User: The target is a ThiS family protein from Clostridia.

Target sequence: MRVTVTFLGPAASFAGRTAAVLEVAAPATVKEILEVAANECGFRVDPAAWAVLLDGRGVPPEDWDACTVDQDCQLTVLPMLAGG

Starting antibody Fv, numbered sequentially along each chain: VH: QVQLTESGPGLVAPSQSLSITCTVSGFSLSDWFVHWVRQPPGKGLEWLVVIEDNGDTAYNSALKSRLSISKDNSKSQVFLKMNSLQTDDTAMYYCARPGGFSYWGQGTTLTVSS VL: DIELTQSPATLSVTPGDSVSLSCRASQSISKFLHWYQQKSHESPRLLIKYASTLMSGIPSRFSGSGSGTDFTLSINSVETEDFGMYFCQQTYSLLTTFGGGTKLEIK

Predicted complex (target, then binder):
């Protein structure tokens, strides 16, 4: 499956790119997709610093292991707002 | 296999312009940001400018009036120009690629002297 | 612009000593602070990203901590190869900035 990763704000600055397209074997968990992103883009998502949206919906870090994707999708990486 | 290499004039007179080139290999400029950073002898690092994968730019606010950056994606080259050089512009000039600024060129020395 | 203040400016130690280097930001930058080592006549080398994540190939005697405005790089049992300059960098802003550096030198 094709996963498009979009980096917003500080995520783009540190990742050094606004977007990446990944080929990931379906099905995969959000955690597995983020590992592919880390290996291919050099950008590992630290849940203390970054939030992840799957097709526009937030996926909390505790759900990454359980949230499975089996179709083309979009991940968005943006900074975590500390304390709200 | 990611590499960045700076090339420049070495010595330039005051009030003249700097033109330096960063040639990259192992990655595409259409996919990655490239930054310029300088370091005066014996001093710290000063960020100068970024050109984004999409061609957008951002400049160090103190130097913005004197800097311009451009690139040619097909040639894998990033170009830095700085006008109105002064002796305190003497420095090592680096280009660097993020992913955490893991990839730096070896640098090119600019000396500004009469 | 976000200012980073490193202290001390110079730290003189004997190999085997353990040391801590400070970086303080003028505003909260969350964990978007990174540490670099630069030896004489070399380009900077990224040691730690996101305040505490050690880069591959960097010895485990290096560690980082902090969040918000106060950050620390620690070196357990300094080795002779560790002497040189250390810089912090923030990427909270697209207008990234570096600290003034700390020189780690042999006593």
């Amino acid at each position: 499956m094709r996963v498009t990763v979009t980096f917003l704000g500080p995520a783009a600055s540190f990742a050094g790119r606004t977007a990446a397209v990944l080929e990931v074997a379906a099905p995969a968990t959000v955690k597995e997709i983020l590992e592919v992103a880390a290996n291919e883009c050099g950008f590992r998502v630290d849940p203390a610093a970054w939030a992840v949206l799957l097709d526009g919906r937030g996926v909390p870090p505790e759900d990454w292991d359980a949230c499975t994707v089996d179709q083309d999708c979009q991940l968005t990486v943006l900074p975590m707002l500390a304390g709200g | 296999q990611v590499q960045l290499t700076e090339s420049g004039p070495g010595l330039v007179a005051p009030s003249q312009s700097l033109s330096i080139t960063c040639t990259v290999s192992g990655f595409s400029l259409s996919d990655w940001f490239v930054h310029w950073v300088r370091q005066p002898p014996g001093k710290g690092l000063e960020w100068l400018v970024v050109i984004e994968d999409n061609g957008d730019t951002a400049y160090n606010s103190a130097l913005k009036s004197r800097l311009s950056i451009s690139k040619d994606n097909s040639k894998s080259q990033v170009f830095l120009k700085m006008n109105s050089l002064q002796t305190d512009d003497t420095a090592m000039y680096y280009c660097a690629r993020p992913g955490g600024f893991s990839y730096w060129g070896q640098g090119t020395t600019l000396t500004v002297s009469s | 612009d976000i200012e980073l203040t490193q202290s001390p400016a110079t730290l003189s130690v004997t190999p085997g000593d353990s040391v801590s280097l400070s970086c303080r930001a003028s505003q909260s930058i969350s964990k978007f602070l990174h540490w670099y080592q630069q030896k004489s006549h070399e380009s900077p080398r990224l040691l730690i990203k996101y305040a505490s994540t050690l880069m591959s190939g960097i010895p485990s005697r290096f560690s980082g901590s902090g969040s918000g405005t106060d950050f620390t790089l620690s070196i357990n049992s300094v080795e002779t190869e560790d002497f040189g300059m250390y810089f912090c960098q923030q990427t909270y802003s697209l207008l990234t900035t570096f600290g003034g550096g700390t020189k780690l030198e042999i006593k």

Reply: All structures and binding outcomes here are computed, and none has been tested by experiment.

User: With the starting design as the baseline, what does VH D31W do in CDR-H1?

Reply: Predicted binding is reduced. VH D31 only grazes target G16 and R17. The tryptophan mutant gains a backbone hydrogen bond to R17, and VL Y50 and T53 reach target R44, but VH D53 stops packing on R17. The bulky ring may unsettle the fit around this target loop.

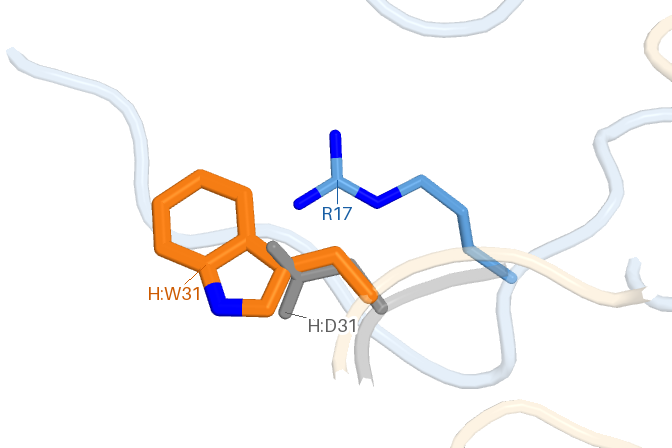
VH D31W beside target R17, with the old side chain gray, the new one orange and target residues blue. In every panel, a dashed line is a polar contact in that particular model; the text counts only contacts that most of the models share.

User: What about VH G99R in CDR-H3 with VL F32L in CDR-L1?

Reply: This mutant is predicted to bind far worse. In the baseline, VH G99 lightly brushes target F14, A15 and G16, while VL F32 packs against target P10, A49, W50 and P79. After the swaps, no reliable bound arrangement emerges. Arginine may be too long for the space, but the two changes cannot be separated here.

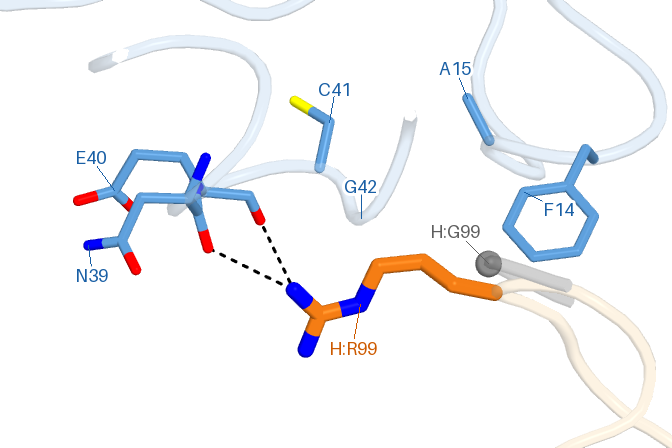
VH G99R with target F14, A15 and N39 through G42.

User: And VL F32P alone?

Reply: The modelled interaction gets weaker. Proline touches target F14 but gives up all the phenylalanine's contacts, and VH W32 leaves target C41. Its short reach and constrained backbone could both contribute.

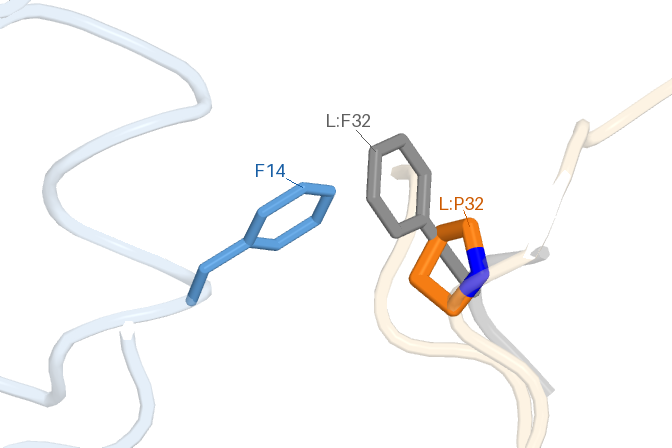
VL F32P near target F14, with the old binder overlaid on the new pose.

User: How does VH D31Q fare?

Reply: Predicted binding is essentially unchanged, so the baseline stays. The glancing contact with target G16 and R17 gives way to a backbone hydrogen bond to R17. A flexible polar side chain seems acceptable here, even without the negative charge.

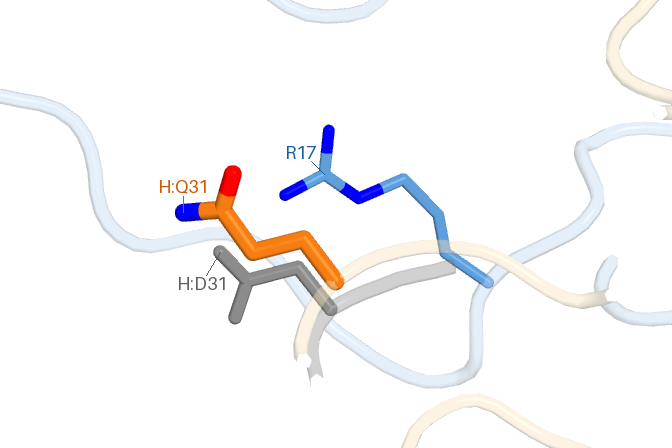
VH D31Q beside target R17.

User: Suppose VH D31G is paired with VL F32Y.

Reply: The pair is predicted to bind more weakly. VH G31 also makes the backbone bond to target R17. VL Y32 keeps target W50 and hydrogen bonds to the backbone of target A49, but no longer packs on target P10 or P79. The new polar bond may not repay the lost nonpolar packing, though the glycine could also be responsible.

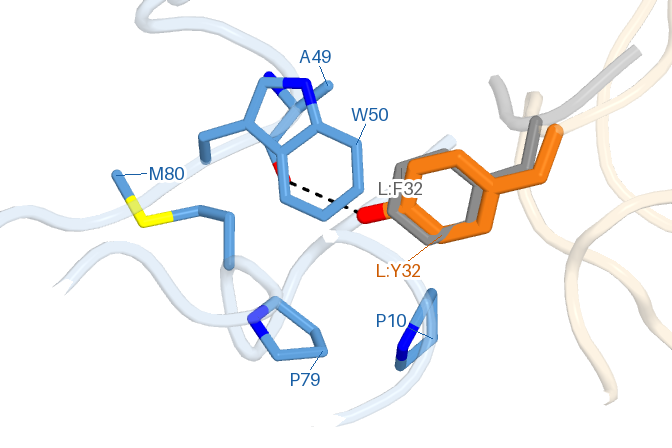
VL F32Y with target P10, A49, W50, P79 and M80.

User: What happens with VL L94S in CDR-L3?

Reply: Predicted binding stays about level. Leucine and serine both just skim target S13, which suggests this side chain contributes little.

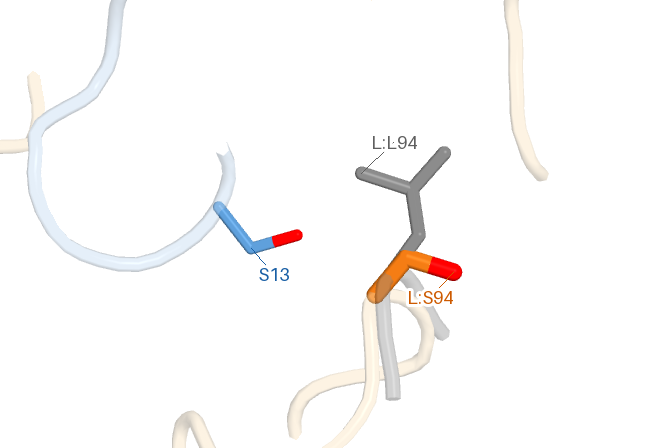
VL L94S beside target S13.

User: And VH D31E together with VL L94R?

Reply: There is no appreciable change in predicted binding. Glutamate keeps the aspartate's charge and its faint contact with target G16 and R17. Arginine, like the leucine it replaces, hardly reaches target S13. Neither swap is kept.

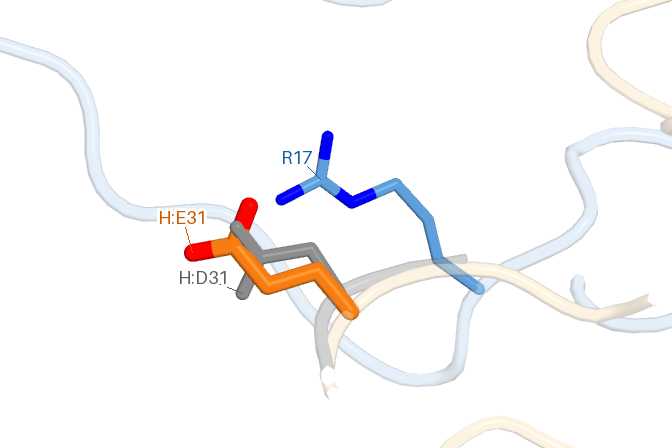
VH D31E beside target R17.

User: What comes of VH G100Y in CDR-H3 plus VL T91N in CDR-L3?

Reply: Predicted binding is weaker. VH G100 shares a backbone-to-backbone hydrogen bond with target F14. Tyrosine loses it, instead packing on target G42 and bonding to that residue's backbone. VL N91 still packs on F14, as threonine does.

Elsewhere, VH W32 loses target C41, and VL F32 loses target P10 and P79. VL Y50 gains target R44, but VL K31 brings a like charge close to that arginine. The spread of changes suggests a shifted pose.

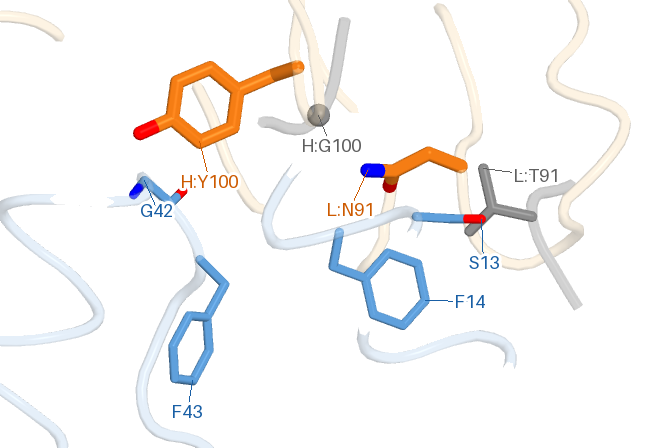
VH G100Y and VL T91N with target S13, F14, G42 and F43.

User: What does VH D53A do in CDR-H2?

Reply: It is predicted to bind worse. The aspartate packs on target R17 and T18 and hydrogen bonds to both the side chain and backbone of T18. Alanine has no group to accept those bonds and makes no lasting contact, so the carboxylate looks like an anchor.

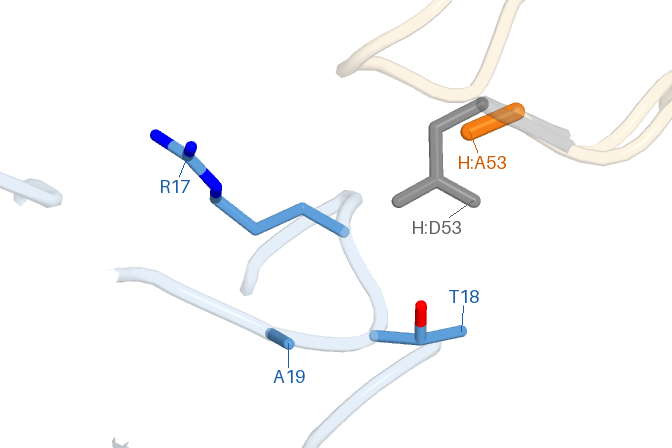
VH D53A with target R17, T18 and A19.

User: How about VL Y50N in CDR-L2 with VL T91N?

Reply: Predicted binding is reduced. VL Y50 packs against target F14 and W50, and VL T91 against F14. Both asparagines make only marginal contacts, VL N50 with target F14, D46 and W50, and VL N91 with target P10, S13 and F14. Small polar amides are probably poor partners for this aromatic patch.

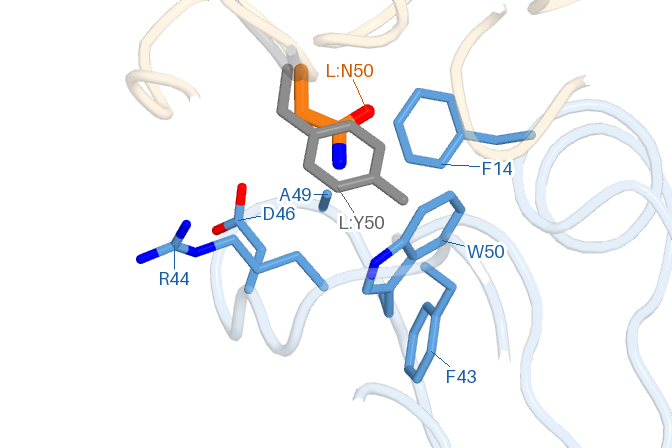
VL Y50N with target F14, F43, R44, D46, A49 and W50.

User: And VH G99N combined with VL Y50F?

Reply: Predicted binding is much the same, and the baseline stands. Where glycine makes only light contact, VH N99 packs on target F14, A15 and G42 and hydrogen bonds to the backbone of target C41. VL F50 retains target F14 and W50 and adds target F43, while framework VL K49 bonds to the G42 backbone. The ring at VL 50 seems to do the packing without its hydroxyl, but the contacts do not explain why these additions bring no gain.

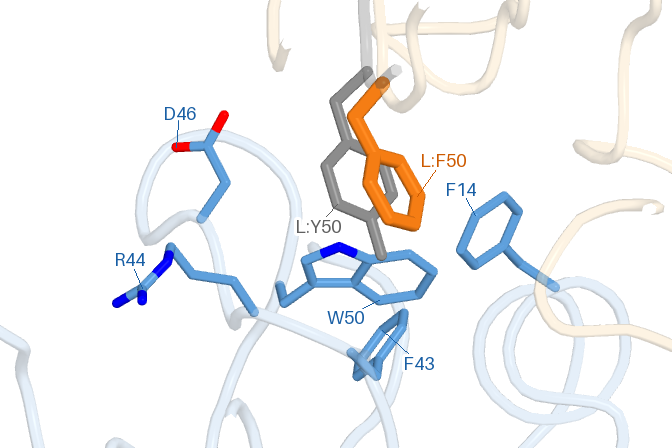
VL Y50F with target F14, F43, R44, D46 and W50.

User: What is the effect of VH G100I?

Reply: The modelled interaction gets weaker. Isoleucine only brushes target F14 and G42, and the backbone bond to F14 disappears. VL F32 loses target P10 and VL K49 loses F14, although VL Y50 gains target R44. Since tyrosine at VH 100 loses the same bond, glycine probably allows a close approach that bulky side chains prevent.

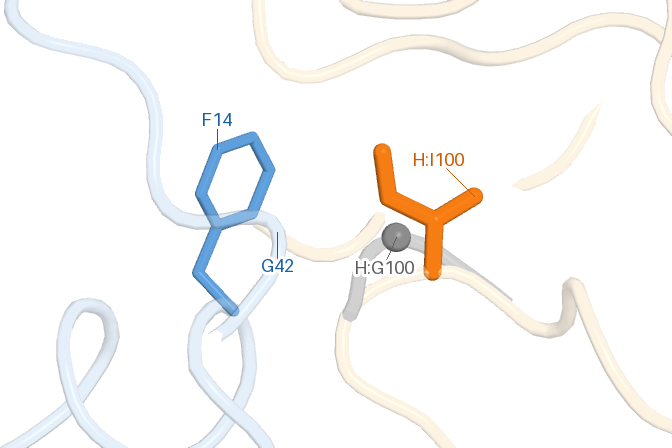
VH G100I with target F14 and G42.

User: What if VH D31W comes with VH D53N?

Reply: That mutant is predicted to bind more weakly. VH W31 now packs on target R17, and VL T53 on target R44. VH N53 keeps a hydrogen bond to target T18 but loses the aspartate's bond to the T18 backbone and its packing on R17 and T18. Asparagine looks like a partial substitute, but D31W alone already lowers predicted binding, so its own cost is uncertain.

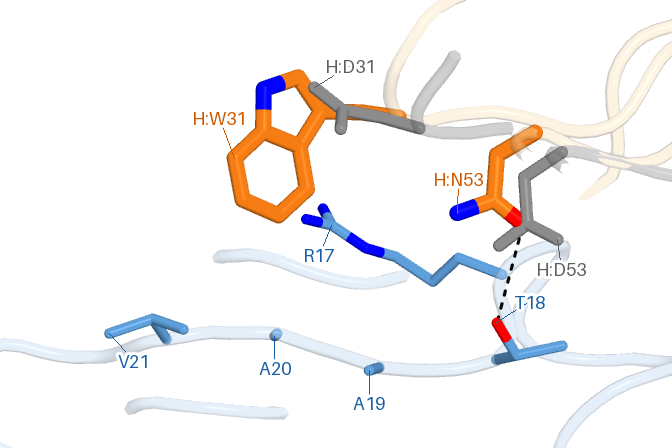
VH D53N and D31W with target R17, T18, A19, A20 and V21.

User: How does VH G99R do alongside VL F32I?

Reply: Predicted binding is greatly reduced. The complex has no dependable pose, so nothing can be compared with the old contacts of VH G99 near target F14 or VL F32 around target W50. Both mutants carrying VH R99 behave this way, which makes the arginine the likelier cause, though it never appears alone.

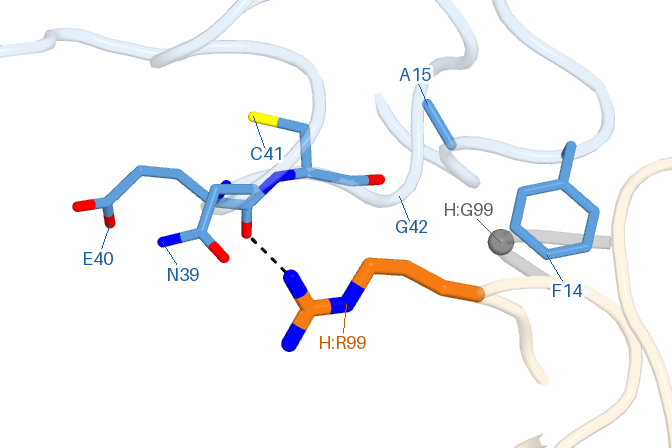
VH G99R with target F14, A15 and N39 through G42.

User: And VH D31H with VL L94F?

Reply: Predicted binding is weaker. Histidine trades the aspartate's slight contact for a backbone hydrogen bond to target R17, and phenylalanine skims target S13 just as leucine does. These contacts do not account for the decline, but the backbone bond is evidently not enough to improve a design.

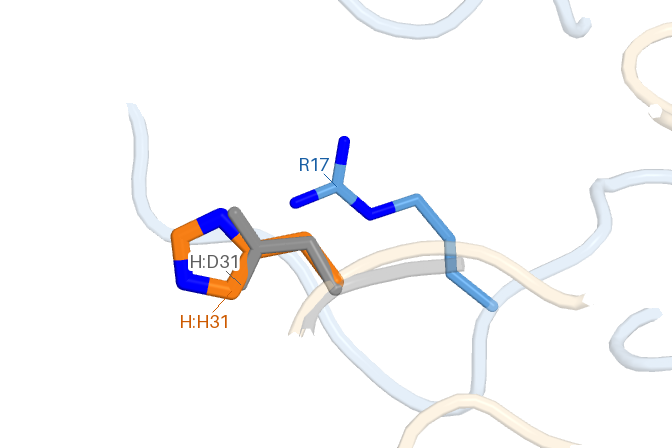
VH D31H beside target R17.

User: What do VH F101I in CDR-H3 and VL T91L do together?

Reply: Predicted binding is improved, and this mutant becomes the baseline. Neither residue at VH 101 contacts the target consistently. VL L91 packs on target F14 as threonine does, but with a larger, wholly nonpolar side chain that plausibly suits the ring better.

Nearby, VL F32 gains F14, VL Y92 packs on target P10, and VL L94 makes a backbone hydrogen bond to target S13. In exchange, VH W32 loses target C41, VL F32 loses target P79, and VL K49 loses F14. CDR-L3 appears to sit more snugly against the target helix, though neither swap can be credited alone.

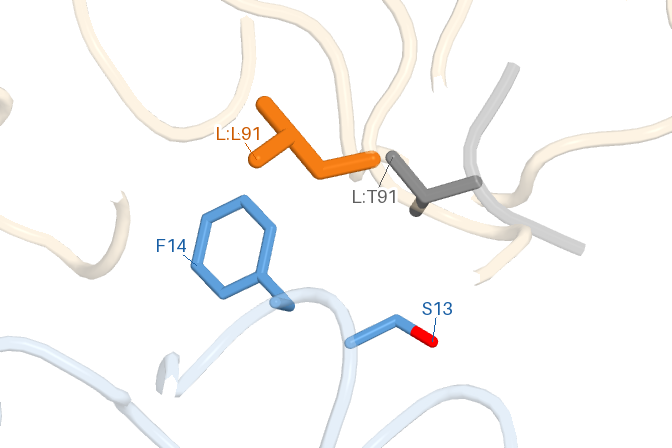
VL T91L with target S13 and F14.

User: On that baseline, what about VH S102N in CDR-H3?

Reply: The modelled interaction gets stronger, so the swap is carried forward. Neither serine nor asparagine has a persistent target contact, and the only contact change is that VH P98 stops packing on target G16. That does not explain the gain, although an effect on loop shape is possible.

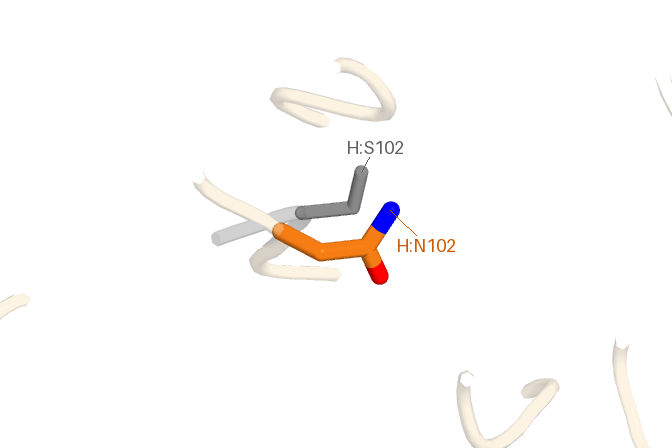
VH S102N, with no target residue near enough to draw.

User: And adding VH D56G in CDR-H2 with VL F32V?

Reply: This mutant is predicted to bind more tightly and becomes the baseline. VH 56 stays out of regular contact with the target. VL V32 packs on target F14 and W50, just as phenylalanine does in the previous baseline, so a smaller nonpolar side chain seems sufficient in this setting. VH D31 also gains a salt bridge to target R17. That may help, but which swap brings it about is unknown.

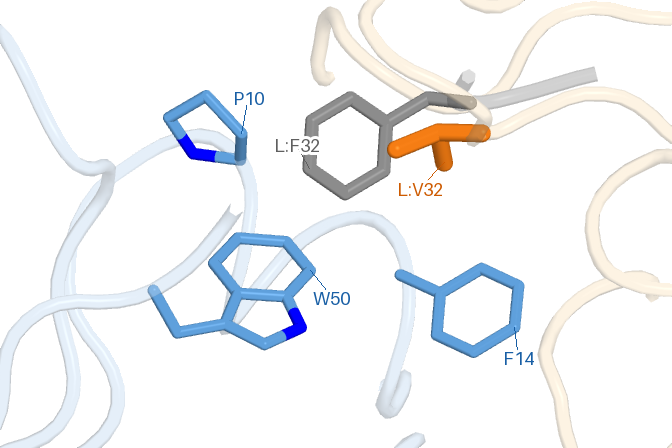
VL F32V with target P10, F14 and W50.

User: Which design is best overall?

Reply: The current baseline, which carries VH D56G, F101I and S102N with VL F32V and T91L. It is predicted to bind far better than the start, and its modelled interface is confident.

Final sequence: VH: QVQLTESGPGLVAPSQSLSITCTVSGFSLSDWFVHWVRQPPGKGLEWLVVIEDNGGTAYNSALKSRLSISKDNSKSQVFLKMNSLQTDDTAMYYCARPGGINYWGQGTTLTVSS VL: DIELTQSPATLSVTPGDSVSLSCRASQSISKVLHWYQQKSHESPRLLIKYASTLMSGIPSRFSGSGSGTDFTLSINSVETEDFGMYFCQQLYSLLTTFGGGTKLEIK

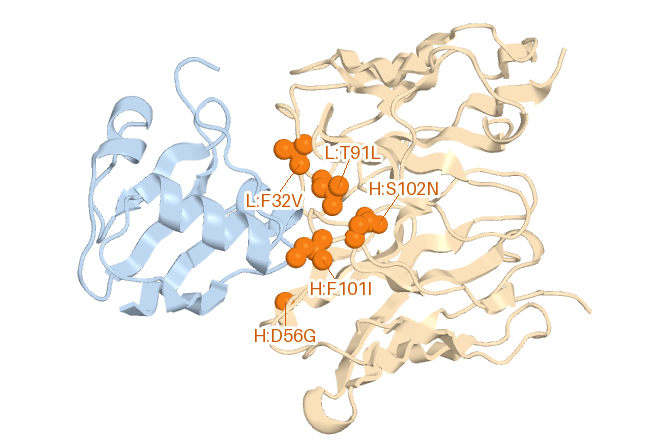
The whole final complex, with the target pale blue, the binder pale orange and side chains that differ from the start as orange spheres.

User: What does this target want from a binder?

Reply: The predictions favor surrounding target F14 with nonpolar and aromatic side chains, here VL V32, H34, Y50 and L91, while glycine at VH 100 bonds to its backbone. Along the same helix, VL Y92 covers target P10 and the VL L94 backbone bonds to target S13.

At the target loop from G16 to T18, they favor aromatic packing from VH W32 and F33, with a backbone bond from F33 to G16. Aspartate suits VH 53 for bonding to T18, and VH 31 for pairing with R17. On the other flank of the final model, VH W32 and I101 pack on target C41, VL Y50 hydrogen bonds to target D46, and VL T53 to target R44.

The predictions disfavor bulk at VH 100, tryptophan at VH 31, alanine at VH 53 and proline at VL 32. From paired swaps, they also caution against arginine at VH 99 and asparagine at VL 50 or 91. Extra contacts alone do not ensure stronger predicted binding, and the favored designs keep the bonds to target F14 and T18 intact.